The target is a DUF2591 domain-containing protein from Bacillales.

Target sequence: MKTPNYHDFYPKELIAIGVDDLITLKESDTYNPYSPSTHWLIAVEGVQLPQPKIYYHWKVSVYPANSEGDFNWQKPYYCSAPMKLIDHAITLASSLAASSIKDELTSAALLEKIS

Starting minibinder sequence: QTLTFFFPDPNDRDTKVEAKPGDKPVKVTVEYKDEKGKTRTITLSIYFRREDEDDDSSRYRLFNPVKDQ

This is the structural model for those sequences.
Amino acid sequence: MKTPNYHDFYPKELIAIGVDDLITLKESDTYNPYSPSTHWLIAVEGVQLPQPKIYYHWKVSVYPANSEGDFNWQKPYYCSAPMKLIDHAITLASSLAASSIKDELTSAALLEKIS
Amino acid sequence: QTLTFFFPDPNDRDTKVEAKPGDKPVKVTVEYKDEKGKTRTITLSIYFRREDEDDDSSRYRLFNPVKDQ
Repeated sequence: MKTPNYHDFYPKELIAIGVDDLITLKESDTYNPYSPSTHWLIAVEGVQLPQPKIYYHWKVSVYPANSEGDFNWQKPYYCSAPMKLIDHAITLASSLAASSIKDELTSAALLEKIS
Repeated sequence: QTLTFFFPDPNDRDTKVEAKPGDKPVKVTVEYKDEKGKTRTITLSIYFRREDEDDDSSRYRLFNPVKDQ
């Protein structure tokens, strides 16, 4: 399997990209006009540390996805710093999901980046 | 093969998880403590993805879409 599709992991619908978020997304370096994005995919990702023990920290990534559920995991719209505790990542991901529903994902992601 | 891997928790104890990597997601139930010390349970749908295509890496990214509230 070369490109992941979110339907392999998640049986529910993603969050549709709002009009204001779409305008902002189209201005970003991550937007692909040949595969238009329709939904946000918000993910909690385990990042393996370079240690002898298989240790994971957590980060939150936000990807634009198309109507078929495809996304480019190498080009997230937003990617947090890794966090030690999974609870912090779950809280951030939930906050971003709430913002996405309100057409405020791009504003929330900007605030997290400069915080 | 089965991987044994670890997540830190607030009490500086690792949460141990065992899973077999593959092409399909794996459901794993994890108990963890939140910042207030309360024990919580979460079910993760984890896809183990190599971070690069070089086999020497042996690193995996765990991928879990955020659950609907």

All structures and binding effects described here are computed estimates, and none has been tested experimentally.

## Step 1: D34N and K67G

Against the starting binder, D34N with K67G is computed to be positive for binding. Position 34, on the third strand, loses its charge but still only grazes target D87. In the C-terminal loop, K67 brushes target Y10, while glycine has no steady partner.

The binder also shifts. Its L44 meets target W58, and its S45 hydrogen-bonds to the backbone of target F9, although its Y60 and L62 lose backbone hydrogen bonds. The gain may come from this repositioning, and neither replacement can be credited alone. Both are kept, making this design the current lead.

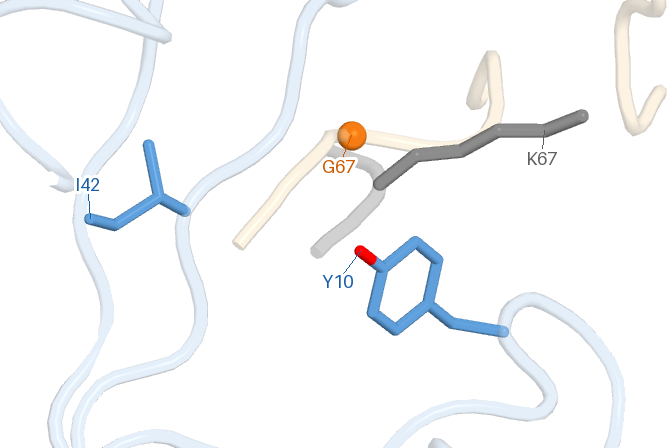
K67G near target Y10 and I42, with the old binder laid onto the new pose, the old side chain gray, the new residue orange and target residues blue. Dashes in these pictures mark polar contacts in a single prediction; the text goes by what most predictions agree on, which may be fewer bonds.

## Step 2: F5V and Y47F

In the prediction, F5V with Y47F appears to compromise binding severely. In the current lead, first-strand F5 rests on target Y56, and fourth-strand Y47 lies against target P4 and W73. With one ring and one hydroxyl removed, the binder can no longer be placed reliably. Either loss could be responsible, and both replacements are dropped.

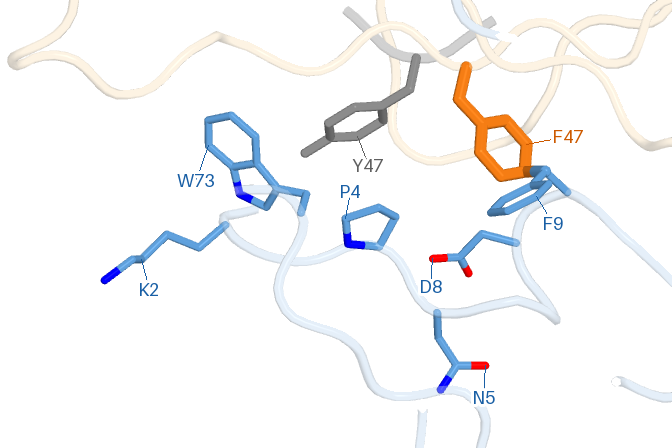
Y47F with target P4, D8, F9 and W73.

## Step 3: F5L

For F5L alone, the predicted outcome is a large loss of affinity. Again no dependable bound arrangement emerges. Leucine is hydrophobic but lacks the flat ring that F5 presents to target Y56, which suggests that aromatic shape matters here. The current lead keeps F5.

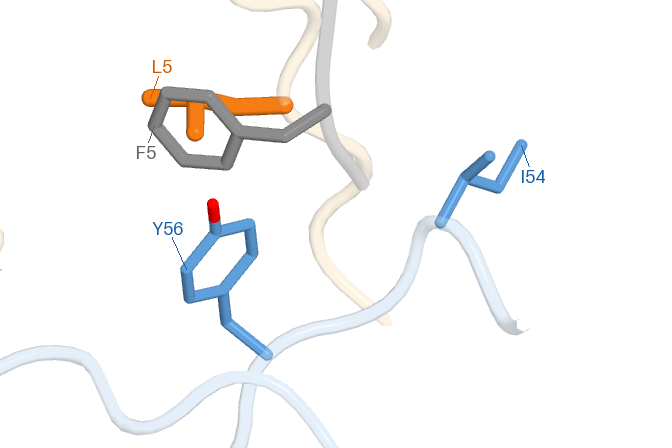
F5L beside target I54 and Y56.

## Step 4: L62H, F63Y and Q69S

Following L62H, F63Y and Q69S, the binder is expected to bind much more weakly. Beforehand, fifth-strand L62 leans on target W73, its neighbour F63 skims target V44 and E45, and terminal Q69 just reaches target K12. The variant's placement is too uncertain to assign contacts. Added polarity on the fifth strand is a possible cause, but the three effects cannot be separated. None is kept.

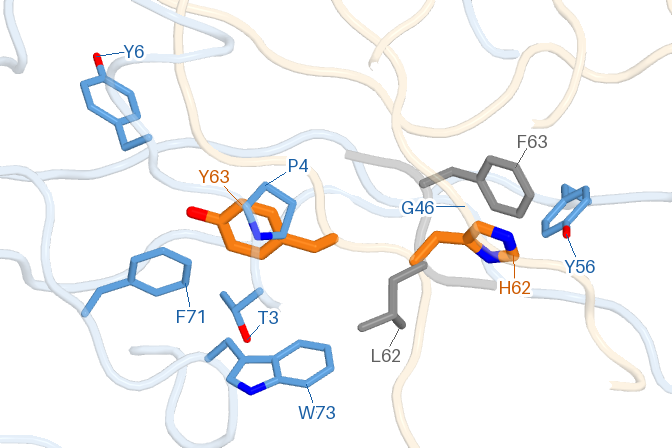
L62H and F63Y with target G46, Y56, F71 and W73.

## Step 5: R59K

The short version for R59K: much worse predicted binding. Binder R59 sits in a loop, in only glancing contact with target Q48 and Y56. Lysine preserves its positive charge, yet the modelled binder finds no convincing position. Such light contacts do not explain so large an effect. R59 stays.

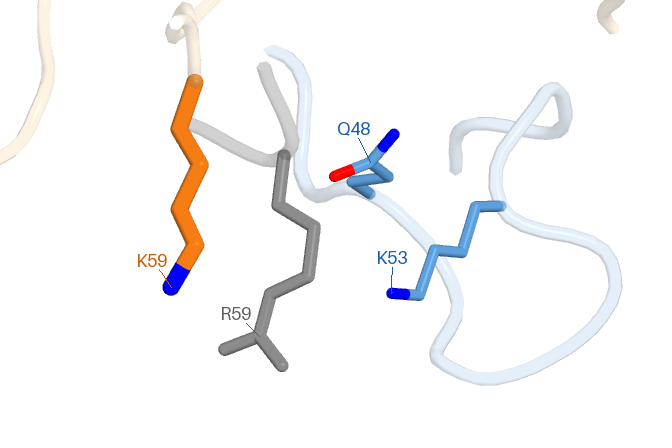
R59K near target Q48 and K53.

## Step 6: N34E and S45D

Compared with the current lead, N34E with S45D is computed to be negative for binding. Fourth-strand S45 touches target F9 and hydrogen-bonds to its backbone, while binder N34 grazes target D87. Neither new acid holds a contact, and the binder shifts, taking its P25 off target D8 and F9. The lost hydrogen bond or repulsion from target D87 could contribute. Both replacements are discarded.

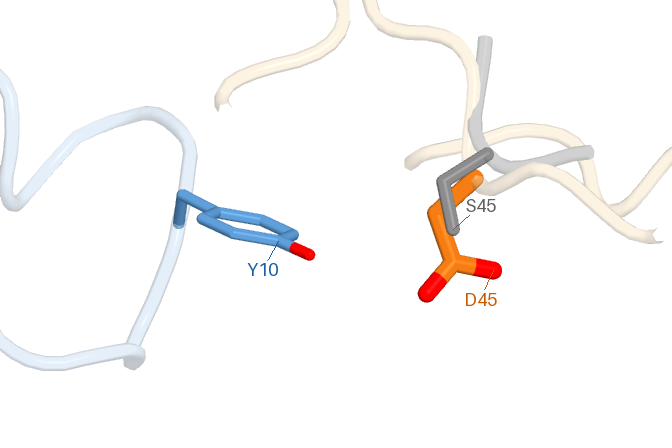
S45D near target Y10, with the old binder laid onto the new pose.

## Step 7: S58P, N64L and P65V

As modelled, the combination of S58P, N64L and P65V appears to boost binding. On the fifth strand, N64 hardly reaches target V44, whereas L64 forms a backbone-to-backbone hydrogen bond with it and nestles against target V44 and W58. Binder position 65 trades target V44 for F9, Y10 and L41. Loop position 58 has no steady contact before or after.

Leucine supplies nonpolar surface, and valine suits an extended strand better than proline, so improved packing and strand pairing are plausible causes. However, the whole binder moves, its D14 gains a salt bridge to target K53, and no replacement is isolated. All three enter the current lead.

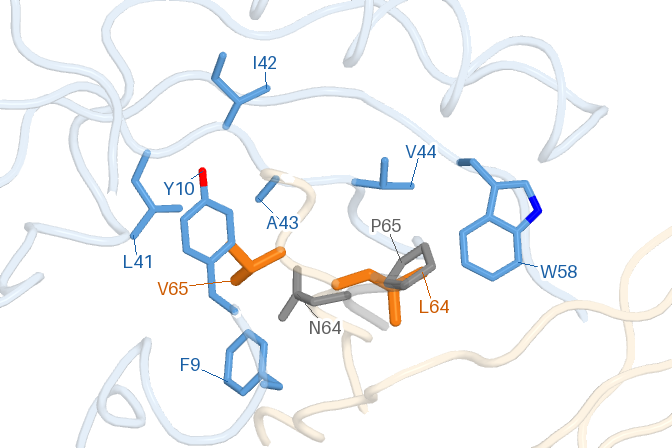
N64L and P65V with target F9, Y10, L41, V44 and W58, the old binder laid onto the new pose.

## Step 8: F7Q

F7Q brings a large predicted loss of affinity. First-strand F7 sits against target W58 and I86. Glutamine touches target L85 and I86 but no longer reaches the tryptophan. A polar amide is probably a poor substitute for a ring on this hydrophobic patch, and F7 is retained.

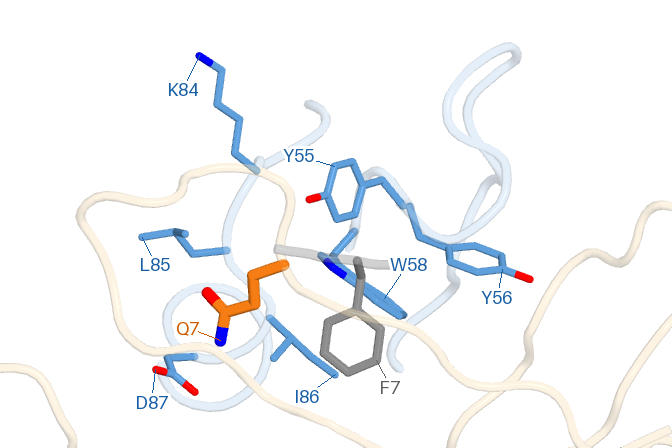
F7Q among target W58, L85 and I86.

## Step 9: R59K, L62F and Q69M

With R59K, L62F and Q69M, the binder is predicted to hold the target far more weakly. In the current lead, L62 fits against target G46, Y56 and W58 and pairs with the G46 backbone. Phenylalanine keeps those neighbours but loses the hydrogen bond, perhaps because its bulk holds the strands apart.

The lysine also gives up arginine's contact with target Q48, while binder position 69 remains unengaged. Since R59K alone is unfavorable in step 5, the blame cannot simply go to L62F. The current lead stands.

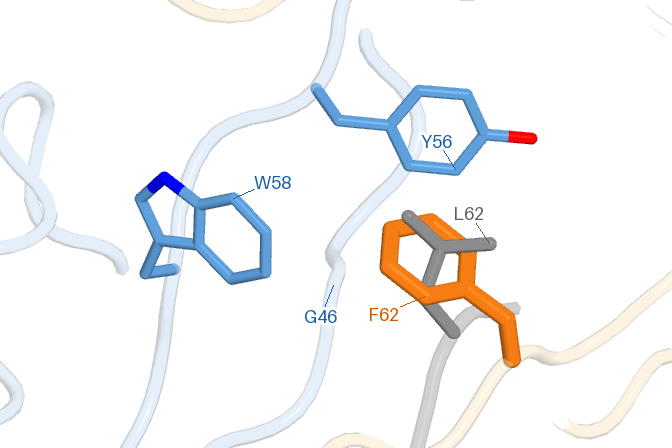
L62F against target G46, Y56 and W58.

## Step 10: P25D

In brief, P25D is expected to make binding worse. The binder's loop proline touches target D8 and F9, and aspartate retains only F9. Putting an acid near target D8 may be unfavorable, as may freeing a loop that proline restrains. New contacts elsewhere, including binder Y32 with target I86, apparently do not compensate. P25 remains.

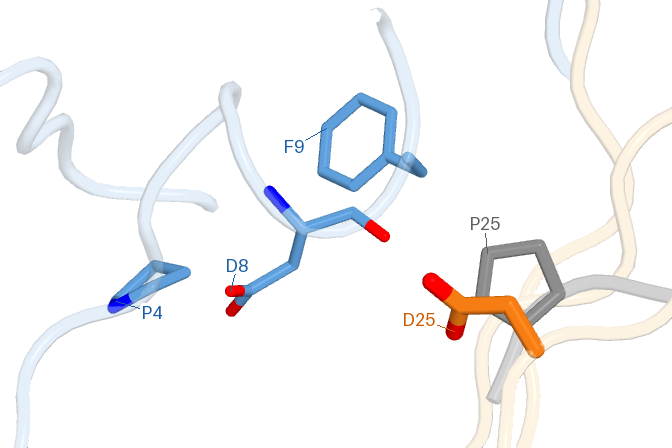
P25D near target P4, D8 and F9.

## Step 11: Y60F

Relative to the current lead, Y60F is computed to be strongly negative for binding. Fifth-strand Y60 uses its backbone to hydrogen-bond to target Y56, whereas F60 merely rests against that residue. Binder F5, F6 and P8 also lose contacts with target I54, K53 and Y55, respectively. The deleted hydroxyl does not make the lost bond, so the effect may be indirect. Tyrosine is kept.

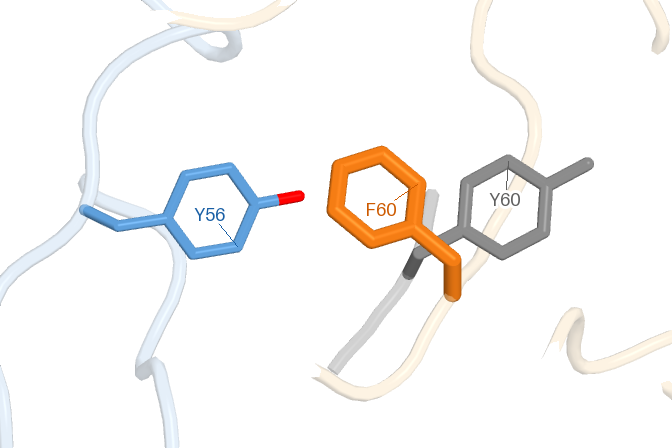
Y60F beside target Y56.

## Step 12: F7L, L64I and V65D

According to the prediction, F7L, L64I and V65D together appear to weaken binding. Binder L7 keeps target W58 but loses I86, while binder I64 preserves leucine's packing and backbone bond. Aspartate at position 65 leaves target F9, Y10 and L41 for P11 and a salt bridge with K12. That charge pair seems not to repay the hydrophobic contact lost at two positions, though the individual costs are unknown. All three are set aside.

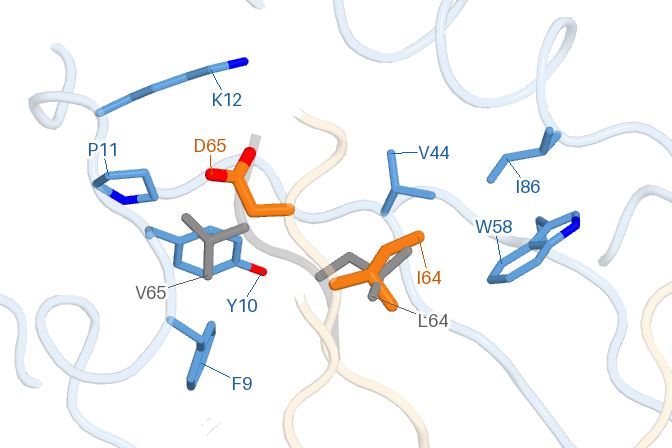
L64I and V65D with target F9, Y10, P11, K12, V44 and W58.

## Step 13: F63E

The predicted result of F63E is a steep drop in affinity. In the current lead, F63 spans target F9, A43, E45, Y63, F71 and W73. Glutamate only brushes W73, and the binder shifts, losing the bond from its Y60 to target Y56. A negative charge probably fits badly on a largely aromatic surface that already holds target E45. The replacement is rejected.

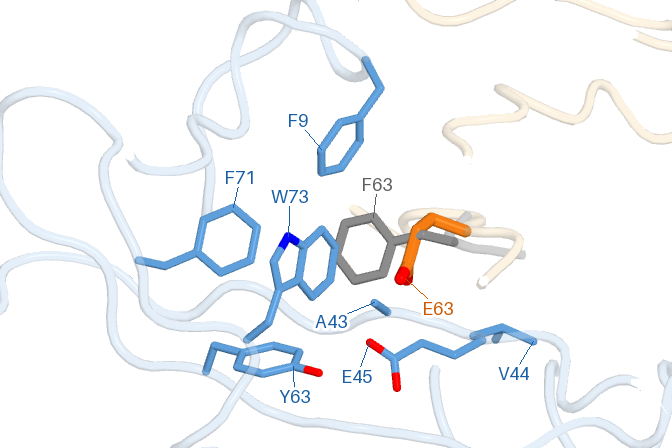
F63E among target F9, A43, E45, Y63, F71 and W73.

## Step 14: R59Q and L64Q

After R59Q and L64Q, the modelled binder binds much more weakly. Its Q64 keeps the backbone bond to target V44 but loses leucine's packing against target V44 and W58. Its Q59 no longer reaches target Q48. This suggests that position 64 needs nonpolar bulk as well as strand pairing, although losing the arginine could also account for the result. Neither is carried forward.

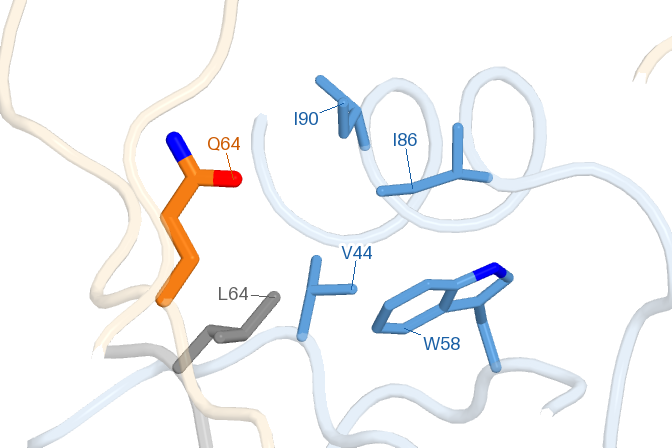
L64Q near target V44, W58, I86 and I90.

## Step 15: V65P and G67S

The short verdict on V65P with G67S: binding is predicted to be far worse. Proline at binder position 65 still touches target F9 and Y10 but loses L41. Binder G67, whose backbone hydrogen-bonds to target Y10 in the current lead, becomes a serine that touches Y10 without that bond. Both replacements restrict backbone geometry, which may hinder this segment's fit. V65 and G67 stay.

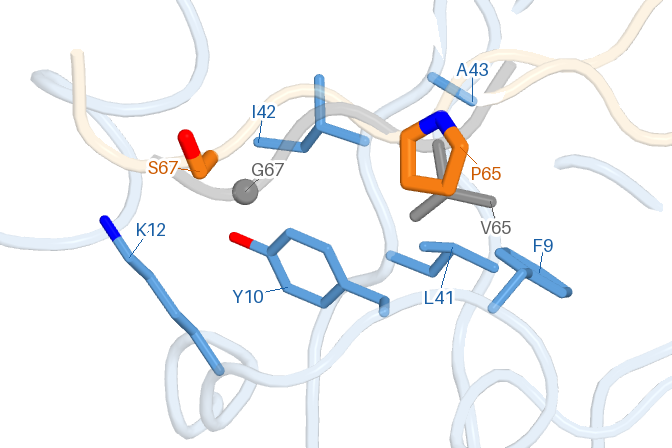
V65P and G67S with target F9, Y10, L41 and I42.

## Step 16: F63V

Set against the current lead, F63V is computed to be strongly positive for binding. Of the broad target surface that phenylalanine touches, valine retains only W73. Elsewhere, binder L44 gains contact with target I86, binder R61 settles against target E45, and binder D68 exchanges its salt bridge to target K12 for contact with I15.

Local contacts alone do not explain the gain. A compact, strand-favoring side chain may let its neighbours seat better, without the charge that glutamate brings in step 13. F63V is kept.

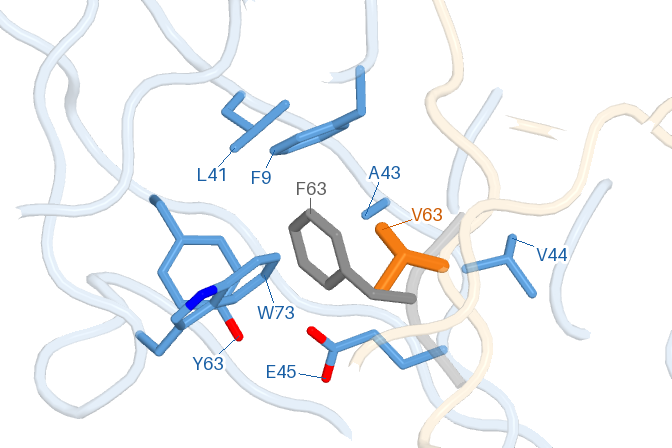
F63V with target F9, A43, E45, Y63 and W73.

## The design and its lessons

The best design overall comes from step 16 and carries D34N, S58P, F63V, N64L, P65V and K67G. Its interface is modelled with confidence, and its predicted binding is far better than that of the starting binder.

Final sequence: QTLTFFFPDPNDRDTKVEAKPGDKPVKVTVEYKNEKGKTRTITLSIYFRREDEDDDSPRYRLVLVVGDQ

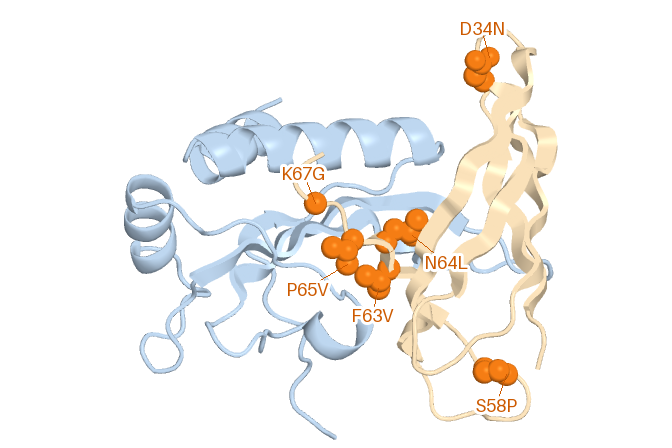
The whole final complex, with the target pale blue, the binder pale orange and side chains that differ from the start as orange spheres.

The predictions favor a binder that pairs its backbone with the target along two stretches. Binder F6 bonds to target I54 and Y56, while binder L62, L64 and V66 bond to target G46, V44 and I42, respectively. Around these, binder D12, D14 and R61 form salt bridges with target K84, K53 and E45, though no replacement tests their value.

On the binder's first strand, the predictions favor aromatic rings at position 5, against target Y56, and position 7, against target W58 and I86. On the fifth strand they favor tyrosine at 60 and a small nonpolar residue at 63. Leucines at 62 and 64, valine at 65 and glycine at 67 also belong to the preferred pattern, on the evidence of combined replacements only. In the loops, P25 and R59 are worth preserving.

The changes to avoid are polar or acidic side chains facing the target's hydrophobic patches, and those that cost backbone pairing without a compensating gain. Even conservative swaps such as R59K and Y60F carry large predicted penalties. At binder position 63, the predictions prefer a compact valine to a ring that touches more of the target.